# Reading a minibinder's interface, one replacement at a time

The starting design is an 81-residue minibinder that rests two helices against its target, a cytotoxic translational repressor from a bacterial toxin-antitoxin stability system. All structures and binding outcomes here are computed, not measured.

Target sequence: MFQVNFSEQAMQELNKLDTRSQMLLVEVVSSLTQEQLDNPNEELGRFNRSGKTYYRVRAGEFRIYFEPQGEALYAHYILHRNTFTDFIFRTKLPATEDFLVEQHDSFWKYLDSLRAKEDQAE

Starting design: SEQGNKNMKKFLDDTKAYIDEKKYKEARASLLVLQALVNENLKKGNPEAKDFKKQADALEVKLKKRRAEARAATGGKADDQ

Structure prediction before any mutation:
Amino acid sequence: MFQVNFSEQAMQELNKLDTRSQMLLVEVVSSLTQEQLDNPNEELGRFNRSGKTYYRVRAGEFRIYFEPQGEALYAHYILHRNTFTDFIFRTKLPATEDFLVEQHDSFWKYLDSLRAKEDQAE
Amino acid sequence: SEQGNKNMKKFLDDTKAYIDEKKYKEARASLLVLQALVNENLKKGNPEAKDFKKQADALEVKLKKRRAEARAATGGKADDQ
């Protein structure tokens, strides 16, 4: 099992959730294995962006975007499926699947803007 | 803050209850949430957070002991996952 650390944005989202959802998210991320990280799929996607490797794992109705940090995982973002869908609608992205949305620069700029208060990527 | 203290108290109490109920998987999940909340409150300078950290650390030791005892009682590696 991995230790999991959370960004300020991820903590803000985690704090909004009911207890069951909080425990589900933490269980899903902390239970990941190195073999799973090495063999990405639709549930656990891997992305390279601006020289950094990110992962996305689905946990119920949530998406957790994270990266390995030593022997721990660092969760950059927690997004609800509805927030993901609302983002697509507001930005008029022509996408229906997580991996298709994740290919668009506007999605990554959105995620960077959420993270900008912790780490300026650009 | 009062909300931060309330949240930490909730997960502290839940973790204790899960340990007492021998629900060690749930206890670990609850403890991890508590630790995340404690870290956030420490960063924000909440004076109560140090006491919550001390209690969370004690629960981590207790949980590890209880899981080890449960593993020995079953003759297997229940916590070797």

On the binder's first helix, Lys10, Phe11 and Tyr18 cover target Thr19, Gln22 and Met23. The second helix supplies the rest. Its Lys25 and Arg28 meet target Glu27 and Met1, while Ala29, Leu32 and Val33 lie across target Gln22, Met23 and Val26. Farther along, Ala36 and Glu40 reach target Phe6, Met11 and Asn15.

Each design is compared with the parent sequence, the best one so far.

## L32R

Q: Is it true that L32R would leave binding unaffected?

A: No, predicted binding drops. Leu32, on the second helix, rests against target Val26, and with arginine the binder has no reliable modelled placement. A long, positive side chain may suit this spot poorly, though there are no dependable new contacts to show why.

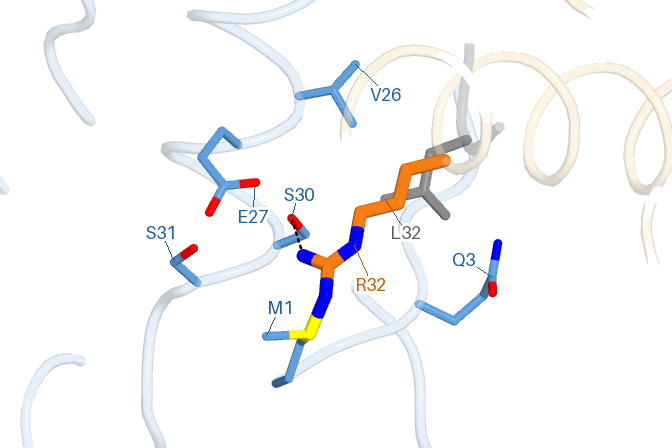
L32R near target Val26, Glu27 and Ser30, with the old side chain gray, the new one orange and target residues blue. Dashes in these pictures mark polar contacts in a single prediction; a bond that most other predictions lack is treated as absent in the text.

## E26L

Q: After E26L, does the binder hold the target more or less avidly?

A: Apparently neither; predicted binding looks unchanged. Glu26, early in the second helix, only grazes target Met23. Leucine settles against that methionine, but the added nonpolar contact brings no clear benefit.

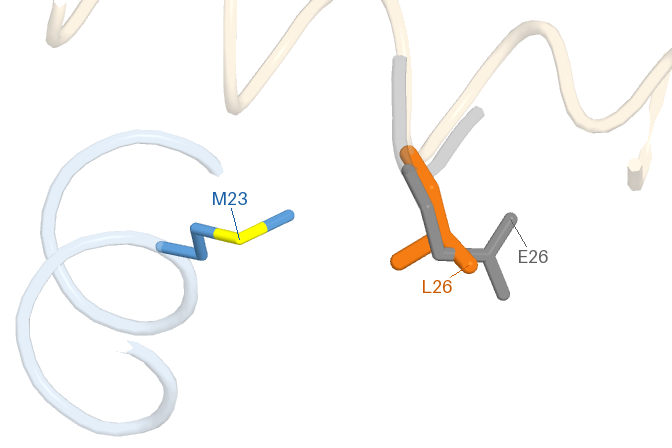
E26L beside target Met23.

## Q81V

Q: Does Q81V damage the interface?

A: No, binding is expected to hold. This is the binder's last residue, in a loop where neither glutamine nor valine keeps in touch with the target.

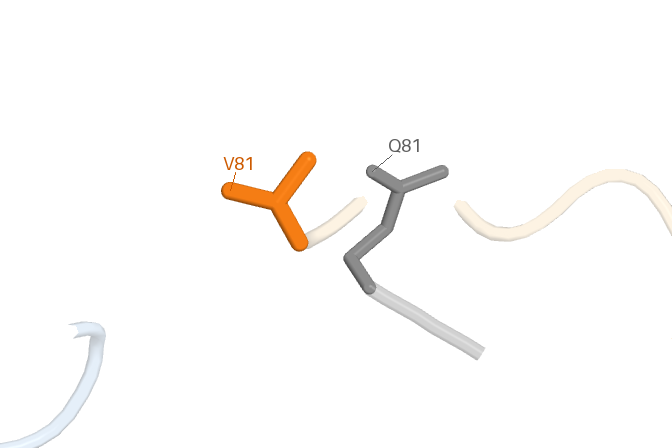
Q81V with the old binder laid onto the new pose and no target residue close enough to draw.

## A29R

Q: Up, down or flat: where does binding go after A29R?

A: Down, by prediction. Ala29 tucks the second helix against target Met23, whereas the arginine design finds no convincing arrangement on the target. Arginine's length or positive charge may be hard to accommodate here.

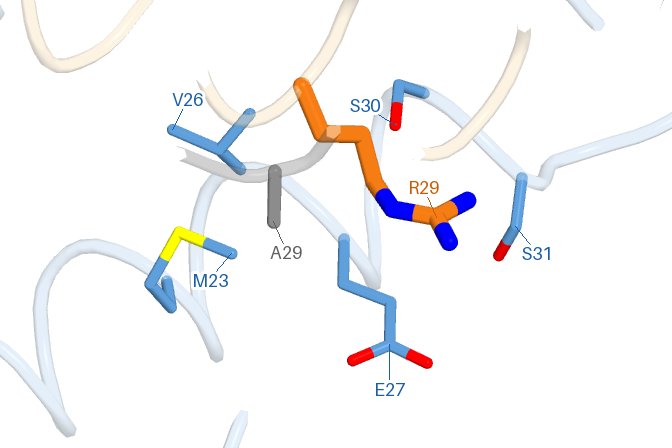
A29R among target Met23, Val26 and Glu27.

## D14A

Q: Would D14A count as an affinity-maturing change?

A: Yes, predicted affinity improves. Asp14, on the first helix, brushes target Thr19. Alanine makes no lasting contact, and binder Lys10 stops packing against Thr19, so the contacts do not explain the gain. D14A enters the parent sequence.

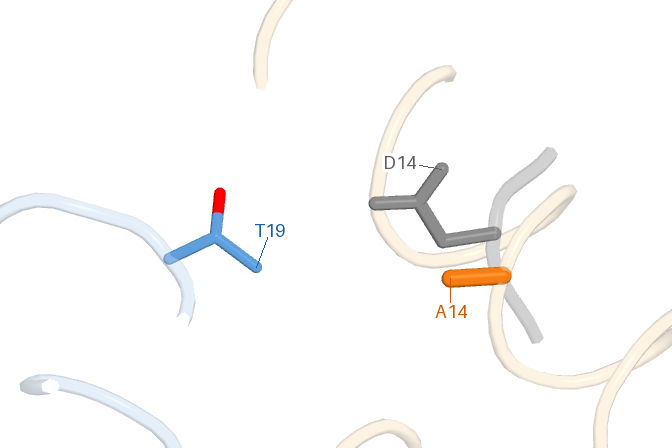
D14A beside target Thr19.

## L37K

Q: Would binding be the same after L37K?

A: No, it is predicted to rise. Leu37, on the second helix, scarcely reaches target Met11 and Asn15. Lysine hydrogen-bonds to target Asn15 and Gln22, whose amide oxygens are natural partners for its amino group. That seems to outweigh the lost contact between binder Phe11 and target Met23. L37K is carried forward.

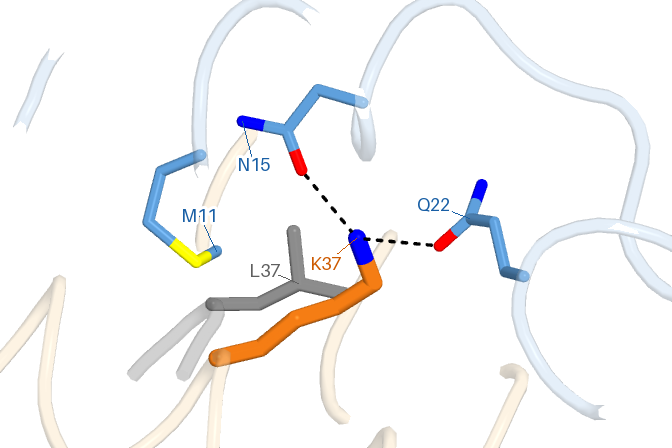
L37K with target Met11, Asn15 and Gln22.

## K37S

Q: Does K37S make the binder more or less avid?

A: Far less avid, the prediction suggests. The hydrogen bonds to target Asn15 and Gln22 disappear, leaving only a glancing touch on target Met11. The binder also shifts, and its Val33 loses target Met23. Serine is polar but probably too short to bridge this gap, so Lys37 stays.

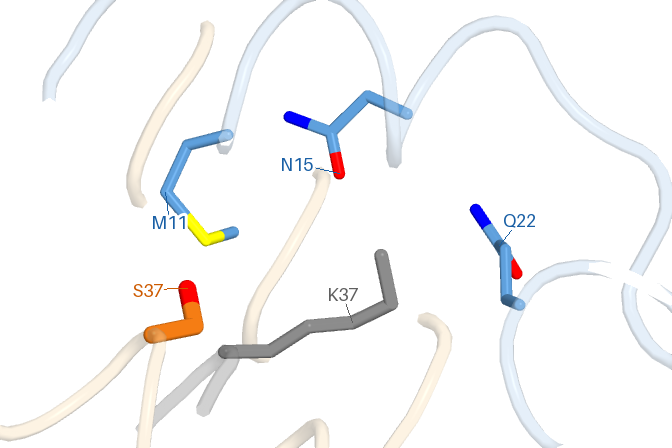
K37S with target Met11, Asn15 and Gln22.

## V33Y

Q: Can you tell whether V33Y harms the interface?

A: Yes, predicted binding suffers badly. Val33 sits centrally on the second helix, against target Gln22, Met23 and Val26. Tyrosine trades Met23 for target Leu14 and hydrogen-bonds to target Asn15 and Gln22. Binder Lys10 regains its packing on target Thr19, and binder Arg28 bonds to the backbone of target Phe2.

However, binder Lys37 loses its bond to Gln22. The bulky ring plausibly disturbs a snug fit and competes for lysine's partners, so new contacts need not mean a better design.

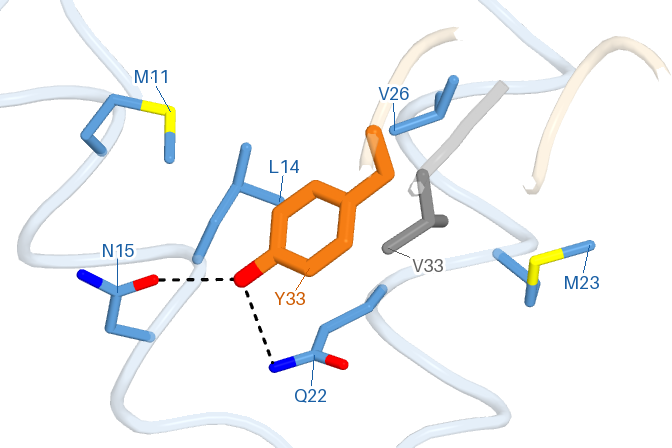
V33Y among target Leu14, Asn15, Gln22, Met23 and Val26.

## L32E

Q: Is binding up, down or flat after L32E?

A: Flat, as computed. Binder position 32 exchanges its packing against target Val26 for a hydrogen bond to target Ser30, apparently an even trade. Since glutamate is tolerated, arginine's trouble here was probably more than the loss of a hydrophobic side chain.

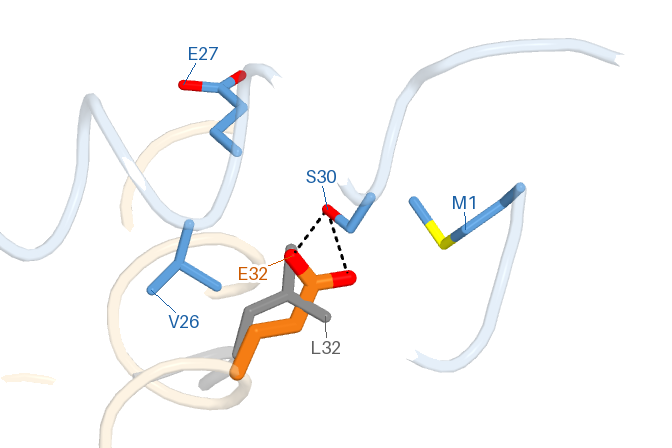
L32E near target Val26, Glu27 and Ser30.

## E40F

Q: Does E40F qualify as affinity maturation?

A: Yes, modelled affinity rises. Glu40, late in the second helix, lies against target Met11 and hydrogen-bonds to target Asn15. Phenylalanine gives up that bond and covers target Glu8 and Met11. Binder Lys37 now also touches Met11, and binder Lys44 forms a salt bridge with Glu8, although Leu32 leaves target Val26.

Aromatic rings pair well with methionine, and removing a negative charge near Glu8 may also help. E40F joins the parent sequence.

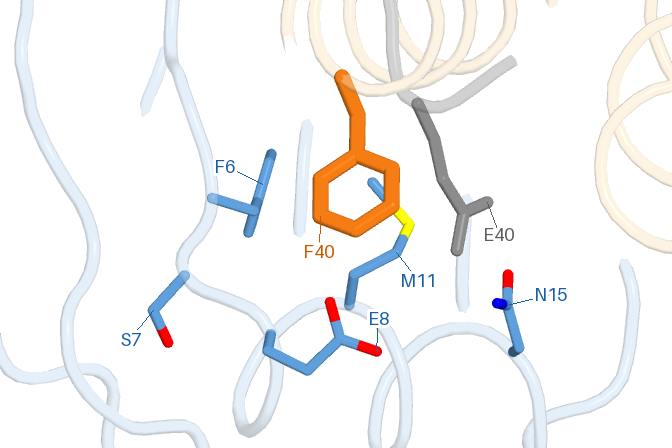
E40F with target Glu8, Met11 and Asn15.

## K43E

Q: Is it true that K43E leaves binding as it was?

A: Yes, predicted binding is essentially unaffected. Neither side chain at this second-helix position steadily engages the target. A hydrogen bond appears between binder Asn39 and target Asn5, without evident reward.

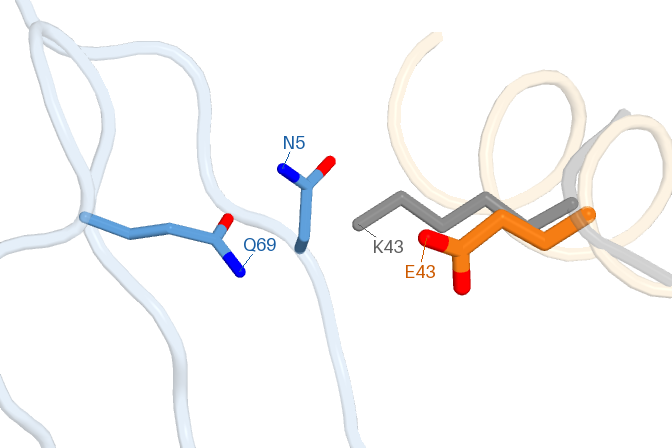
K43E near target Asn5 and Gln69.

## E26D

Q: With E26D, does the binder bind more or less avidly?

A: Seemingly neither; modelled binding is level. In the current parent sequence, Glu26 leans on target Met23. Aspartate keeps that contact and adds a salt bridge with target Arg20. Such pairs often gain little when they must compete with water, which may apply here.

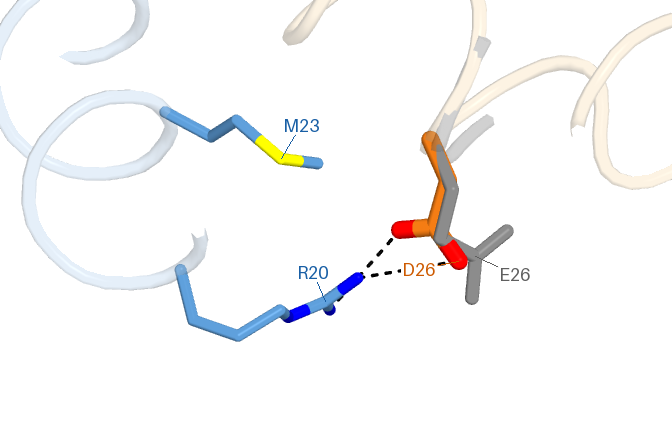
E26D with target Arg20 and Met23.

## A14D

Q: Does restoring aspartate with A14D hurt the interface?

A: No, predicted binding holds. Where alanine had no stable contact, aspartate again skims target Thr19. Alanine's earlier advantage does not show with binder Lys37 and Phe40 present, so it may depend on context. The parent sequence keeps Ala14.

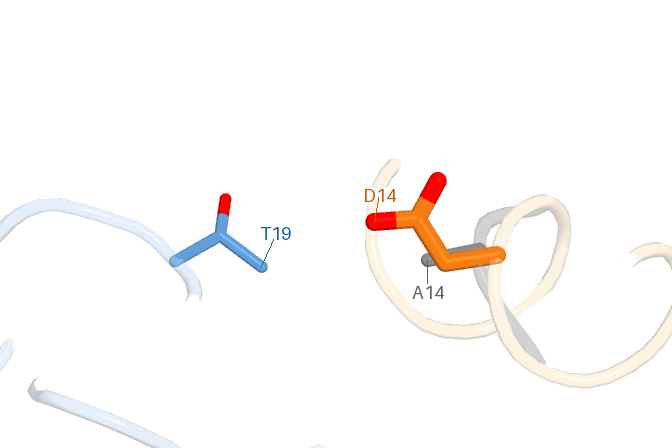
A14D beside target Thr19.

## L32Y

Q: Up, down or flat: what follows L32Y?

A: Flat, in the prediction. Binder Leu32 now lies against target Glu27 and Ser30, while tyrosine lies against target Met1 and Ser30. Binder Asn39 also bonds to target Asn5. There appears to be room for a ring here, but no advantage in one.

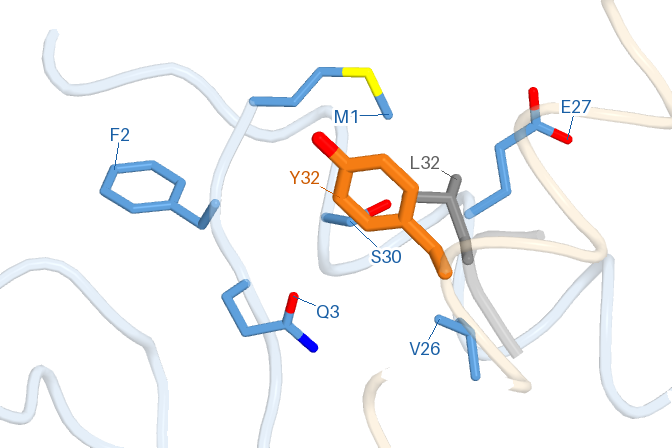
L32Y near target Met1, Glu27 and Ser30.

## F11W

Q: Would F11W be considered affinity-maturing?

A: No, computed affinity stays flat. Phe11, on the first helix, covers target Thr19 and Gln22, and tryptophan extends that coverage to target Met23. The smaller ring may already supply the useful packing.

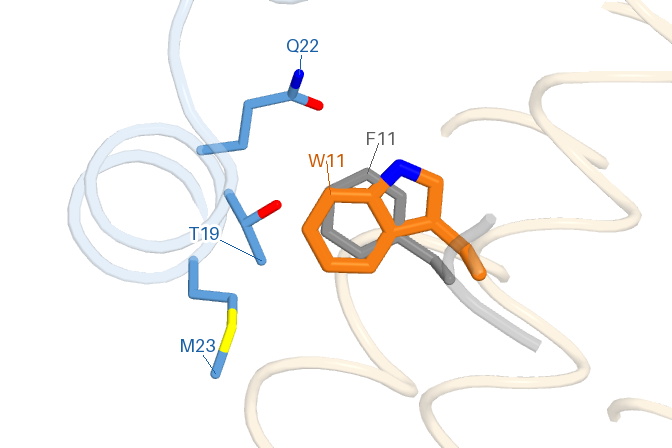
F11W with target Thr19, Gln22 and Met23.

## K10R

Q: Would K10R leave binding unaffected?

A: Yes, essentially no change is predicted. Arginine preserves the hydrogen bond from this first-helix position to target Thr19 and adds one to the backbone of target Leu17. Either long, positive donor seems adequate.

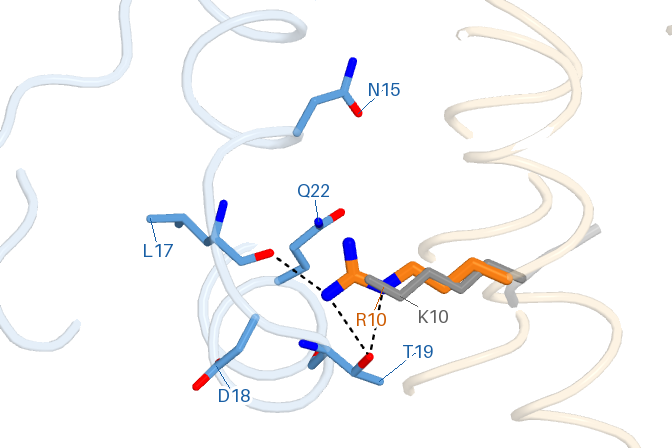
K10R near target Leu17 and Thr19.

## R28K

Q: Is binding more or less avid after R28K?

A: Apparently neither, going by the prediction. Arg28, on the second helix, rests on target Met1, which lysine hardly reaches. That contact probably contributes little.

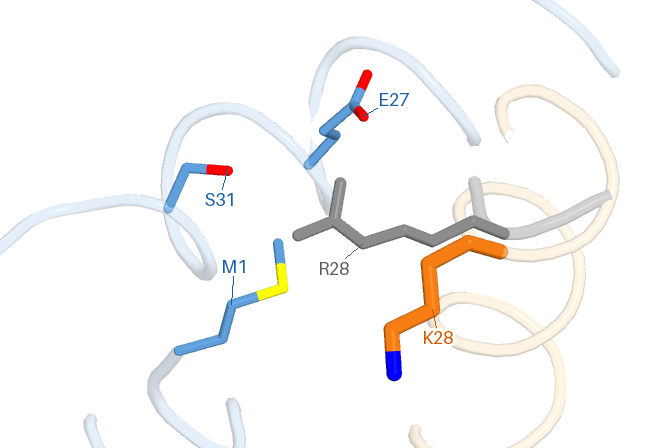
R28K near target Met1, Glu27 and Ser31.

## A29E

Q: Is A29E damaging to the interface?

A: No, binding is predicted to hold. Glutamate retains alanine's contact with target Met23 and also reaches target Glu27, bringing like charges together. Added packing may offset the repulsion. Binder position 29 evidently accepts more than a tiny side chain, despite the result with arginine.

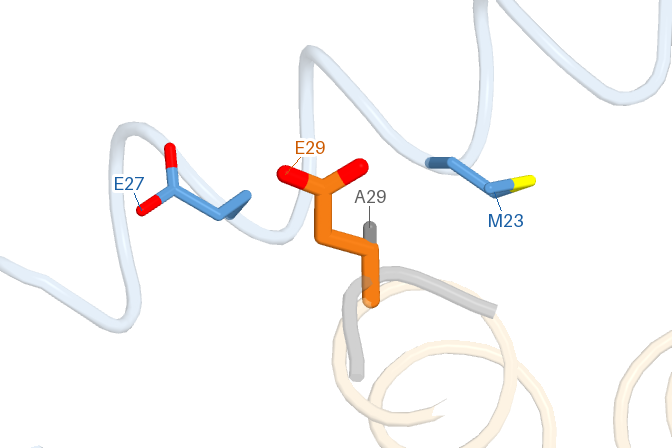
A29E with target Met23 and Glu27.

## The best design: D14A+L37K+E40F

The best design overall carries D14A+L37K+E40F. It is predicted to bind far better than the starting design, and its interface is modelled with confidence.

Final sequence: SEQGNKNMKKFLDATKAYIDEKKYKEARASLLVLQAKVNFNLKKGNPEAKDFKKQADALEVKLKKRRAEARAATGGKADDQ

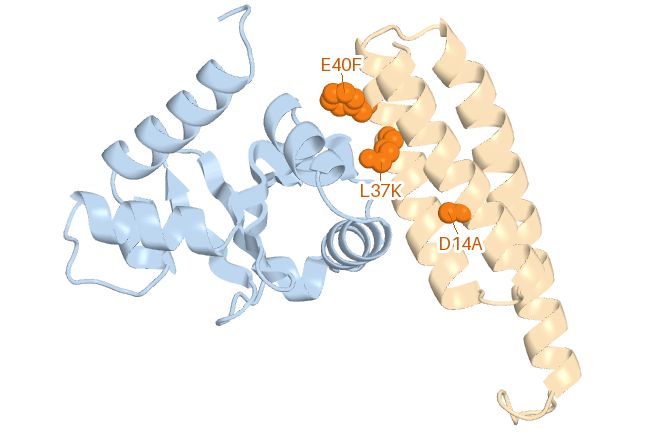
The whole final complex, with the target pale blue, the binder pale orange and the side chains of D14A+L37K+E40F as orange spheres.

## What this target wants

The predictions favor an interface carried by the binder's second helix. They prefer compact, nonpolar Val33 against target Gln22, Met23 and Val26, and a long hydrogen-bond donor, Lys37, reaching target Asn15 and Gln22. At position 40 they favor an aromatic ring over target Glu8 and Met11, accompanied by a salt bridge from binder Lys44 to Glu8.

On the first helix, lysine or arginine serves at position 10 and phenylalanine or tryptophan at 11, both positions meeting target Thr19. Alanine at 14 is favorable or neutral, depending on the surrounding sequence. Binder positions 26, 28, 43 and 81 tolerate the replacements tried, while 29 accepts glutamate and 32 accepts glutamate or tyrosine.

The predictions argue against arginine at 29 or 32, and most strongly against bulky tyrosine at 33 or short serine at 37.